A tyrosine on a loop, two places from a tryptophan, is the landmark of this site on AF_1994, an uncharacterized protein from Archaeoglobus fulgidus. The structures here are modeled, so read every effect on binding as a prediction.

The target: SVTVGHTTVYYTNVPDAKAEVLAGYLQEEFGFTSDTDILLSMSGNEYEVRIPSSYSSPSEVEESFKVYFALLASRVSEEVFFGSPVKLVLVTHQNDELFAVKNQYSFEKAGRVFVYFKGVDREQAFNLANYLESLVGENYDWDVIFEQSEGVYHVVPFVGINDASELTPEMENSYQSMATELEDVLGGDVVVHLVNFEGYEVAAFEG

The starting binder, a nanobody numbered sequentially along its chain: QGQLVESGGGLVQPGGSLRLSCADAGSTFSSYYMAWYRQAPGKERELVARISSGDSTNYADFVKGRFTISRDNAKSTLYLQMNSLKPEDTAMYYCARVRYSGSSFGYDYWGQGTRVTVSA

This is the structural model for those sequences.
């Protein structure tokens, strides 16, 4: 096993160096203040990471946490395992499975703007991340999904409003301006989709 | 990572009031929920209140109408007005950016916090 802070990784068929990177990554991500045992294994081409929680049943896991956990799987794949397939498993303290996700996106970042992308070039994802960071600064946490479908770039920032009734004119103006500017940054048609943290779209803006 | 700066804590008598502030440096049109958490000595961290960027609020049951969370997006500042304070409110108070609802996996980008002491 390997320990960083309160995070101990027990591993099989995985190099010591990768287990140590995972321990550090999860300690930073979750900031565990109580000793936490992570199980890491590799089967076939896929790393499995079992993360204990204080949830006692699947129905206790909120939709917003499931969205977060799914995005985390993509970050772990890229940042710890160099893009390898990753399965994250949320478990009870007795190691009973509550919820599992697999990485679905590649990942780029600028500061704390995190871009989860599929079907676009990494250079475009990097350009998007830098553009967004230029708007909000290096210490602003922002998760954004970035895809291309049917010749259109879809930029999907997560936002802290529950539904469209919370959308202010200032937010509307800001996101419309963003959609327009992104057409120059990305070199094509853009739609910006605001989604809440449960993954529901609350508004859309065409560039 | 310590870009959230809490202030406004202090020593107060039971029944008194305090207003906590949290400056969120580098935040502009933040799309986050913002939250106040507290941690008493020897206890686990717990959510006090959460507010969306559209000012929808959620409070822990123990608040019972005594606290009010608010935000000023133009100043990138979060507030907690605490009234009718009780000795059991004694704790370190932390603000946080919140990307998912309250679980034991809450975000850990905490500042130094601000201490509230309610002496009997």
């Amino acid at each position: 096993s390997v320990t960083v802070g309160h995070t101990t990784v027990y591993y099989t068929n995985v190099p010591d160096a990768k287990a140590e990177v995972l321990a550090g990554y999860l300690q930073e991500e979750f900031g565990f203040t109580s000793d936490t045992d992570i199980l890491l294994s590799m089967s076939g081409n896929e790393y499995e990471v079992r993360i204990p929680s204080s949830y006692s049943s699947p129905s206790e896991v909120e939709e917003s946490f499931k969205v977060y956990f799914a995005l985390l799987a993509s970050r772990v794949s890229e940042e710890v395992f160099f893009g390898s397939p990753v399965k994250l498993v949320l478990v009870t303290h007795q190691n009973d499975e509550l919820f599992a996700v697999k990485n679905q996106y590649s990942f780029e970042k600028a500061g704390r703007v995190f871009v989860y992308f599929k079907g676009v070039d990494r250079e475009q994802a990097f350009n998007l991340a830098n553009y967004l960071e230029s708007l909000v600064g290096e210490n602003y946490d922002w998760d954004v999904i970035f895809e291309q479908s049917e010749g259109v770039y879809h930029v999907v920032p997560f936002v802290g409003i529950n539904d469209a009734s919370e959308l202010t004119p200032e937010m509307e103006n800001s996101y419309q301006s963003m959609a327009t500017e992104l057409e120059d940054v990305l070199g094509g048609d853009v739609v910006v989709h605001l989604v809440n943290f449960e993954g529901y779209e609350v508004a859309a803006f065409e560039g | 990572q310590g870009q959230l700066v809490e202030s406004g804590g202090g020593l107060v008598q039971p029944g008194g009031s305090l207003r906590l502030s949290c400056a969120d440096a580098g935040s502009t049109f933040s799309s986050y929920y913002m939250a106040w958490y507290r941690q008493a000595p020897g206890k686990e961290r717990e959510l006090v209140a959460r507010i969306s960027s559209g000012d929808s609020t959620n409070y822990a049951d123990f608040v019972k109408g005594r606290f009010t969370i608010s935000r000023d997006n133009a100043k990138s500042t979060l507030y907690l007005q605490m009234n009718s304070l009780k000795p059991e409110d004694t704790a370190m108070y932390y603000c946080a950016r919140v990307r998912y609802s309250g679980s034991s996996f809450g975000y850990d980008y905490w500042g130094q916090g601000t201490r509230v002491t309610v002496s009997a």

Each round makes swaps in the parent, the best design so far.

How does G102A change binding to the target? It leaves predicted binding as poor as before. With or without a methyl group at this CDR3 position, the nanobody finds no reliable placement, and the starting design remains the parent.

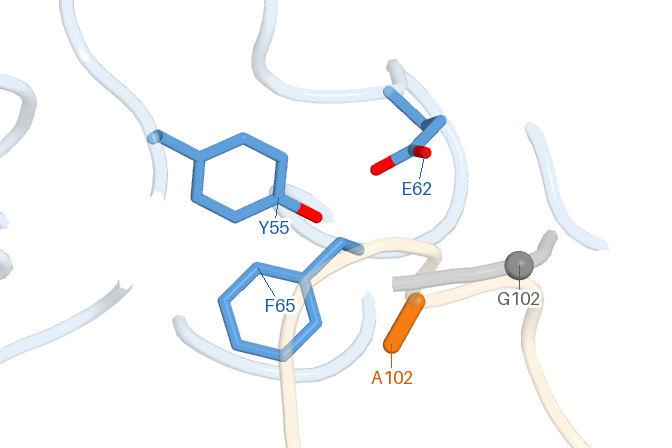
G102A is shown with the old residue in gray, the new in orange, and target Tyr55, Glu62 and Phe65 in blue. The close-ups each come from a single predicted structure, whose polar contacts are dashed; the discussion ignores those that don't recur across predictions.

Is the S30A variant expected to keep, gain or lose binding? It is expected to gain a great deal, and becomes the parent. The previously unsettled binder now docks: in CDR1, Ala30 rests against target Met171 while its backbone hydrogen-bonds to target Tyr140 and Gly160. Backbone bonds do not require alanine, so they leave the size of the gain unexplained.

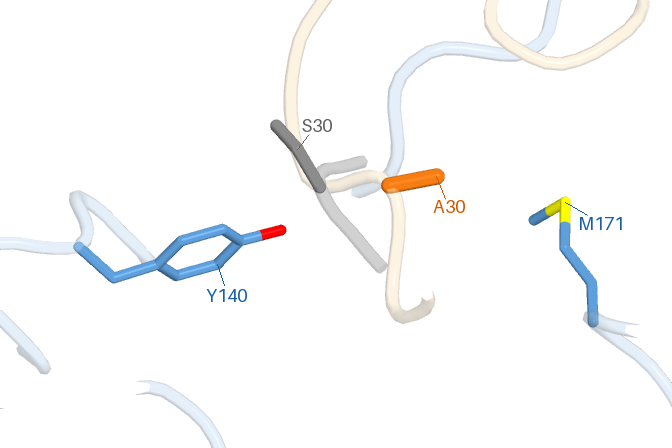
S30A appears beside target Tyr140 and Met171.

Does S52T bind better or worse than the parent? Slightly worse, by prediction, so it is set aside. Serine and threonine both hydrogen-bond from CDR2 to target Glu166. Binder Tyr33, however, stops packing against target Asn162, which may account for the small cost.

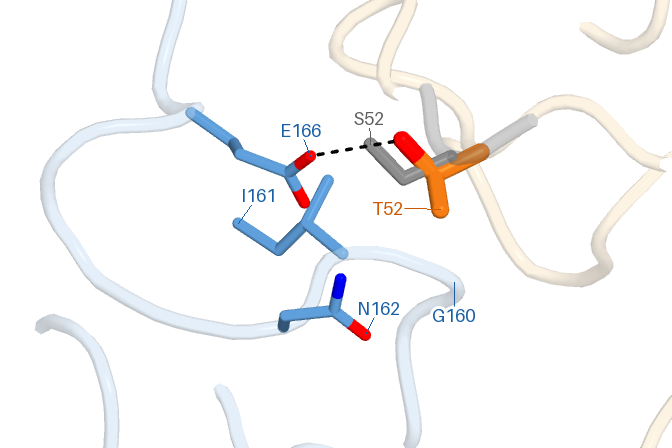
S52T is drawn with target Gly160, Ile161, Asn162 and Glu166.

Would S27M, Y33D and S53W together make the nanobody bind any differently? Yes, far more weakly in the model, and the parent stays. In the parent, Ser27 touches target Tyr140, Tyr33 lies against target Gly160, Asn162 and Phe197, and Ser53 pairs its backbone with that of Gly160. The variant has no dependable docking. Losing an aromatic ring or crowding a close backbone pairing could be responsible, but the swaps cannot be separated.

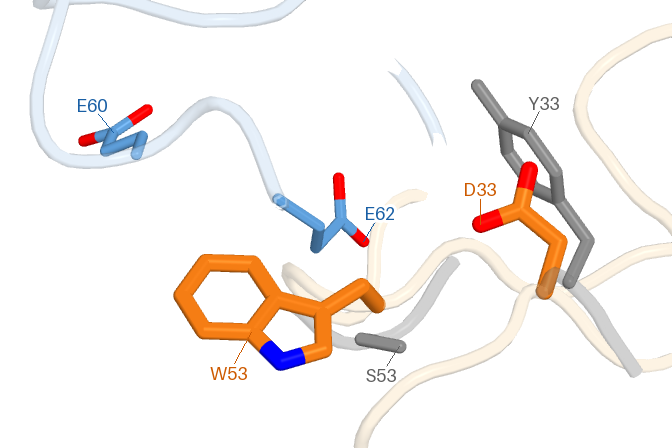
Y33D and S53W are shown near target Glu60 and Glu62, with the old binder laid onto the new pose.

True or false: A30S, S52T and S101P make a weaker binder? True, predicted binding falls steeply, and the set is dropped. The parent's Ala30 meets target Tyr140, Gly160 and Met171, while its Ser52 and Ser101 hydrogen-bond to target Glu166 and Ser64, respectively. The variant cannot be placed with confidence, so there are no new contacts to identify a culprit.

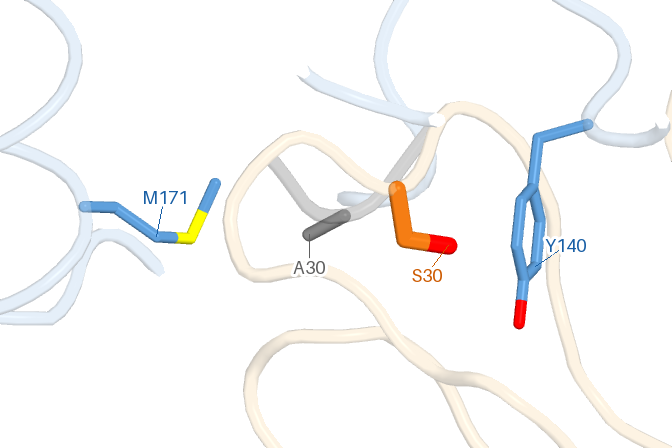
A30S appears with target Tyr140 and Met171.

What do A30S, S52T and Y107T do to binding? They probably erode it in the model, so the parent stands. Binder position 30 loses its backbone bond to target Tyr140, and binder Tyr33 its packing on target Asn162, though Thr52 still bonds to target Glu166. In CDR3, the small Thr107 only grazes target Tyr68, where tyrosine packs in the parent. Any of these losses might contribute.

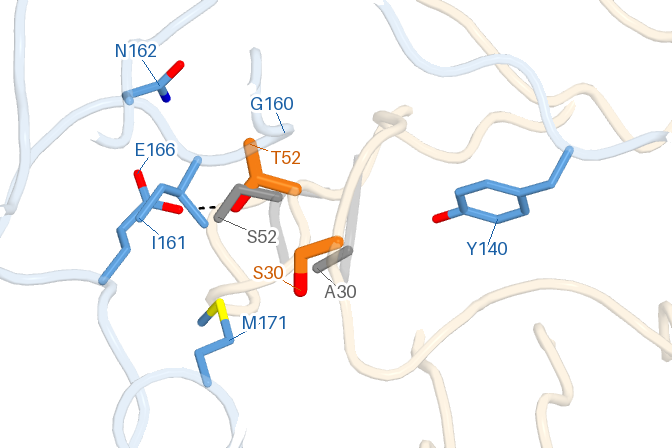
A30S and S52T are drawn among target Tyr140, Gly160, Asn162, Glu166 and Met171.

Should we expect F29Y, A30S and S52T to keep, gain or lose binding? A slight gain is predicted, and all three carry forward. Like phenylalanine, binder Tyr29 occupies a largely hydrophobic pocket of target Leu135, Val136, Trp142, Ser174, Tyr175 and Met178. Binder Ser30 and Thr52 preserve their predecessors' contacts, while Tyr33 again slips off target Asn162. Nothing in these contacts explains the gain.

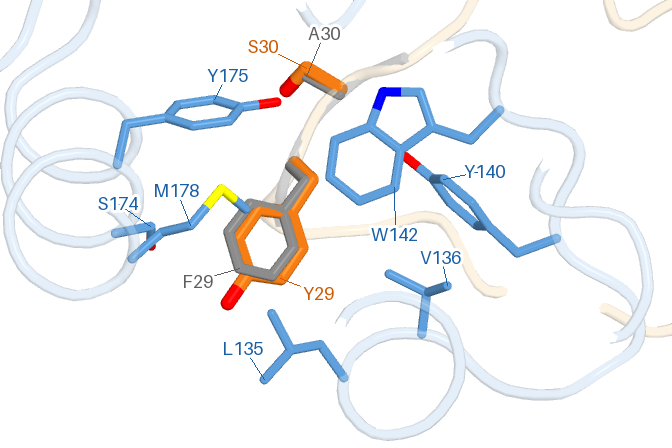
F29Y and A30S are shown with target Leu135, Val136, Tyr140, Trp142, Tyr175 and Met178.

With T28P and S101P, is binding better or worse? Better; predicted binding improves, making this the parent. Binder position 28 moves from target Glu170 to Tyr140, which binder Ser27 no longer packs against. In CDR3, Pro101 keeps the backbone bond to target Ser64 and adds contact with target Phe197. Proline suits aromatic faces and stiffens loops, which may help at either position.

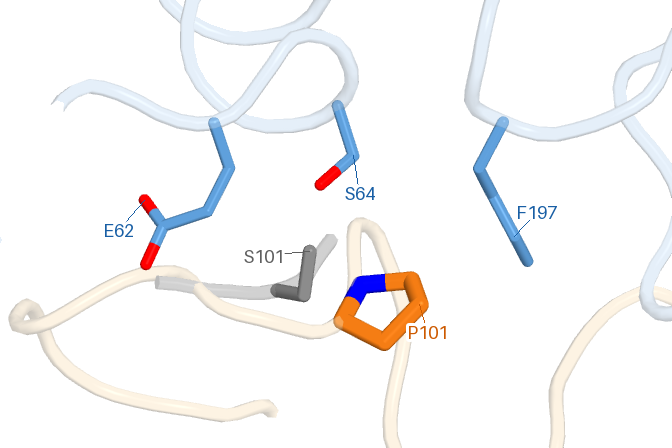
S101P appears beside target Glu62, Ser64 and Phe197.

Would P28T, Y29F and Y107T alter binding? No, the prediction is essentially unchanged, and the parent is kept. Binder Thr28 leaves target Tyr140 for Glu170 and a hydrogen bond to Ser174, while binder Ser27 returns to Tyr140. Binder Phe29 fills the same pocket, and Thr107 gains a contact with target Tyr68. These exchanges may balance out.

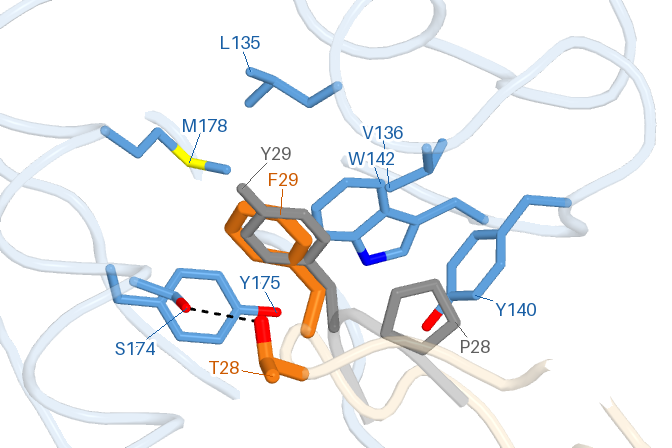
Y29F and P28T are drawn with target Tyr140, Trp142, Ser174, Tyr175 and Met178.

True or false: Y100I, S103L and D108N weaken the binder? False; modeled binding barely shifts, and the parent remains. Binder Ile100 keeps much of tyrosine's packing, including target Val67, Tyr68, Phe158 and Phe197, but loses the hydrogen bond to target Asp143. Binder Leu103 has less contact than serine with target Phe65, while Asn108 gains a backbone bond to target Arg112. The retained hydrophobic packing may cushion the losses.

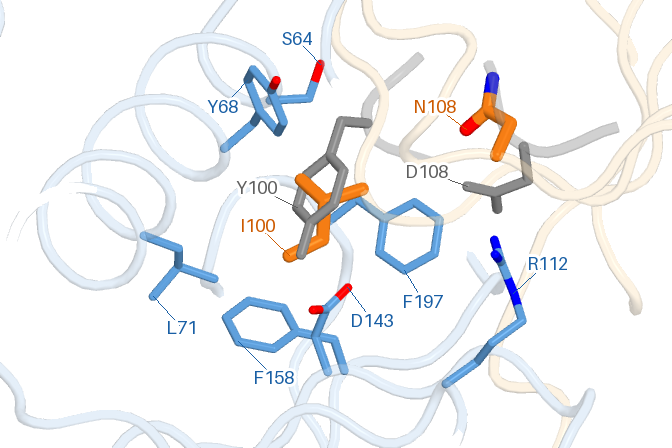
Y100I and D108N are shown with target Tyr68, Arg112, Asp143, Phe158 and Phe197.

How do Y29F, P101A and Y107T change binding? They erode predicted binding and are discarded. Binder Phe29 keeps the pocket contacts, and position 107 makes no lasting contact either way. Binder Ala101 touches target Glu62 instead of Phe197, and binder Pro28 leaves target Tyr140. Lost packing between prolines and aromatic rings is a plausible cause, though no swap is isolated.

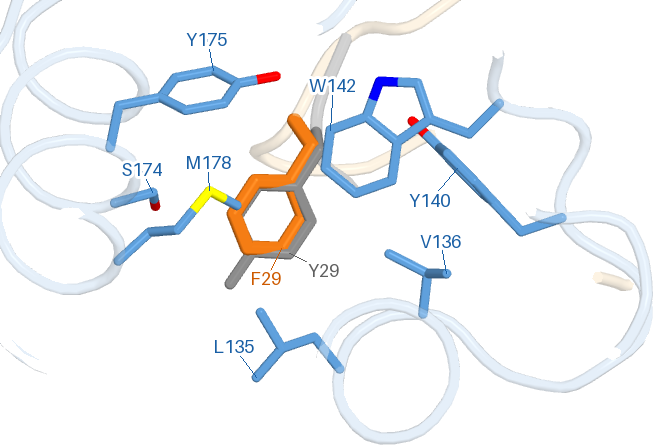
Y29F appears among target Leu135, Val136, Trp142, Tyr175 and Met178.

Is S103D expected to keep, gain or lose binding? It is expected to keep it, and the parent is unchanged. Binder position 103 trades packing on target Phe65 for a backbone bond to target Glu62, bringing like charges close. New contacts from binder Gln1 to target Asn139 and Asp141 may offset that repulsion and some packing lost elsewhere.

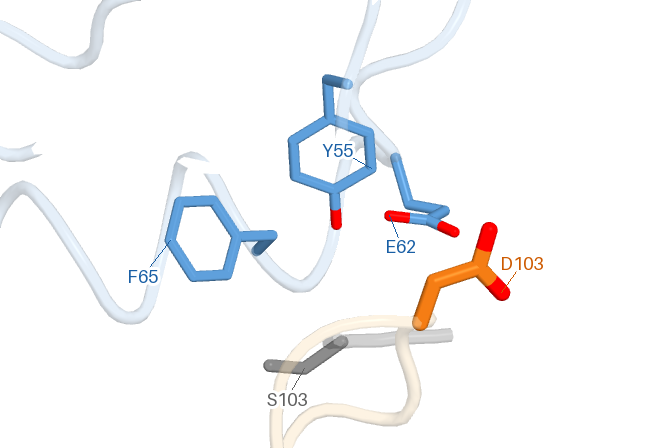
S103D is drawn beside target Tyr55, Glu62 and Phe65.

Does a variant with S27D and G102A bind better or worse? Better, by prediction, and it becomes the parent. Binder Asp27 hydrogen-bonds to target Tyr140, which serine only brushes, and binder Ala102 rests on target Phe65, whereas glycine makes little contact. Binder Tyr29, Tyr32 and Tyr100 also add contacts with target Tyr140, Asp141 and Asp143, respectively. Both loops seem better seated, and neither swap can claim the gain alone.

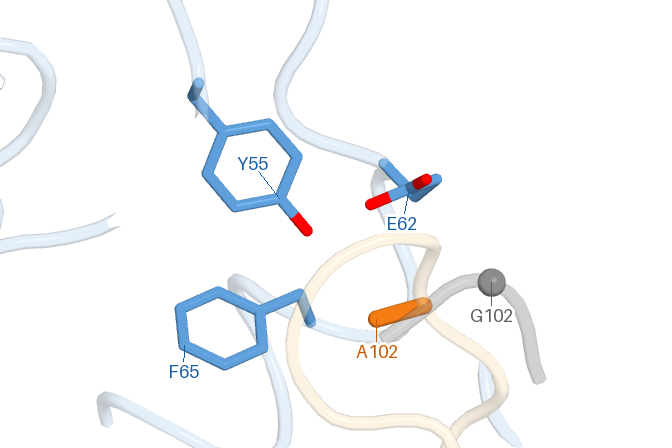
G102A is shown with target Tyr55, Glu62 and Phe65.

Would S53N make the nanobody bind any differently? Yes, far more weakly in the model, so serine stays. The backbone pairing with target Gly160 survives, but binder Pro28 and Tyr29 lose their hold on target Tyr140, even as binder Asp27 gains packing there. Perhaps a larger side chain so near the target backbone shifts CDR1.

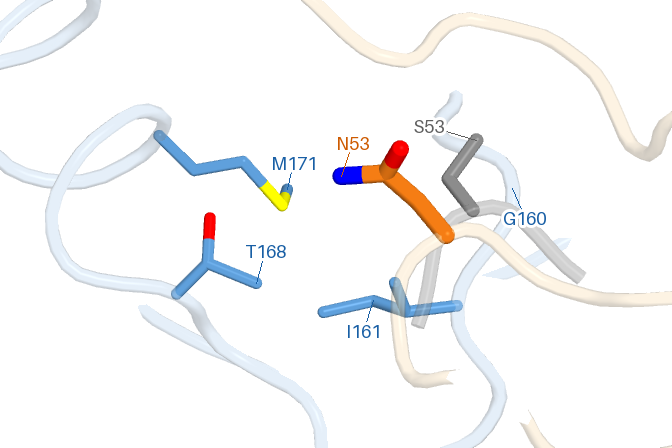
S53N appears with target Gly160, Ile161, Thr168 and Met171.

The best design overall carries S27D, T28P, F29Y, S52T, S101P and G102A. Its interface is confidently modeled, and it is predicted to bind far better than the start.

Its sequence: QGQLVESGGGLVQPGGSLRLSCADAGDPYSSYYMAWYRQAPGKERELVARITSGDSTNYADFVKGRFTISRDNAKSTLYLQMNSLKPEDTAMYYCARVRYPASSFGYDYWGQGTRVTVSA

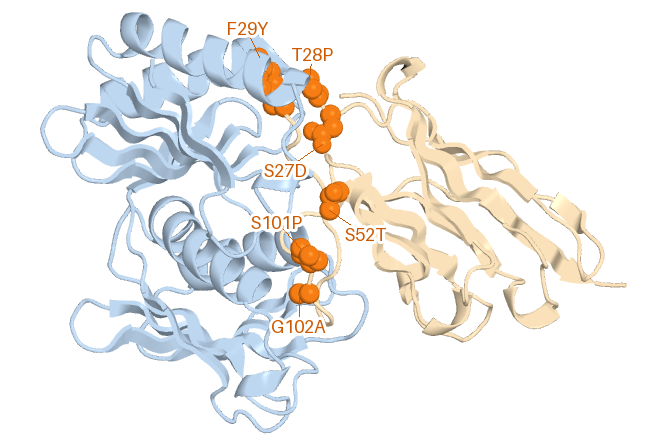
The whole final complex shows the target in pale blue and the binder in pale orange, with side chains that differ from the start as orange spheres.

For this target, the predictions favor a CDR1 gathered around target Tyr140. Binder position 29 puts an aromatic ring, tyrosine or phenylalanine, into the pocket by target Trp142 and Tyr175. Aspartate at 27 and proline at 28 accompany gains, and a small residue at 30 fits the backbone bonding. Binder Tyr33 covers target Gly160 and Phe197, while a hydroxyl at 52 reaches target Glu166.

In CDR3, they favor a hydrophobic side chain at 100, proline at 101 against target Phe197 and, alongside Asp27, alanine at 102. Binder Arg99 forms a salt bridge with target Asp143, and binder Phe105 sits in an aromatic patch, though neither is tested by a swap. The predictions argue against enlarging binder Ser53 and, less certainly, against making Tyr33 acidic. They also reward judging swaps in context, since S52T and S101P each appear in both losing and winning designs.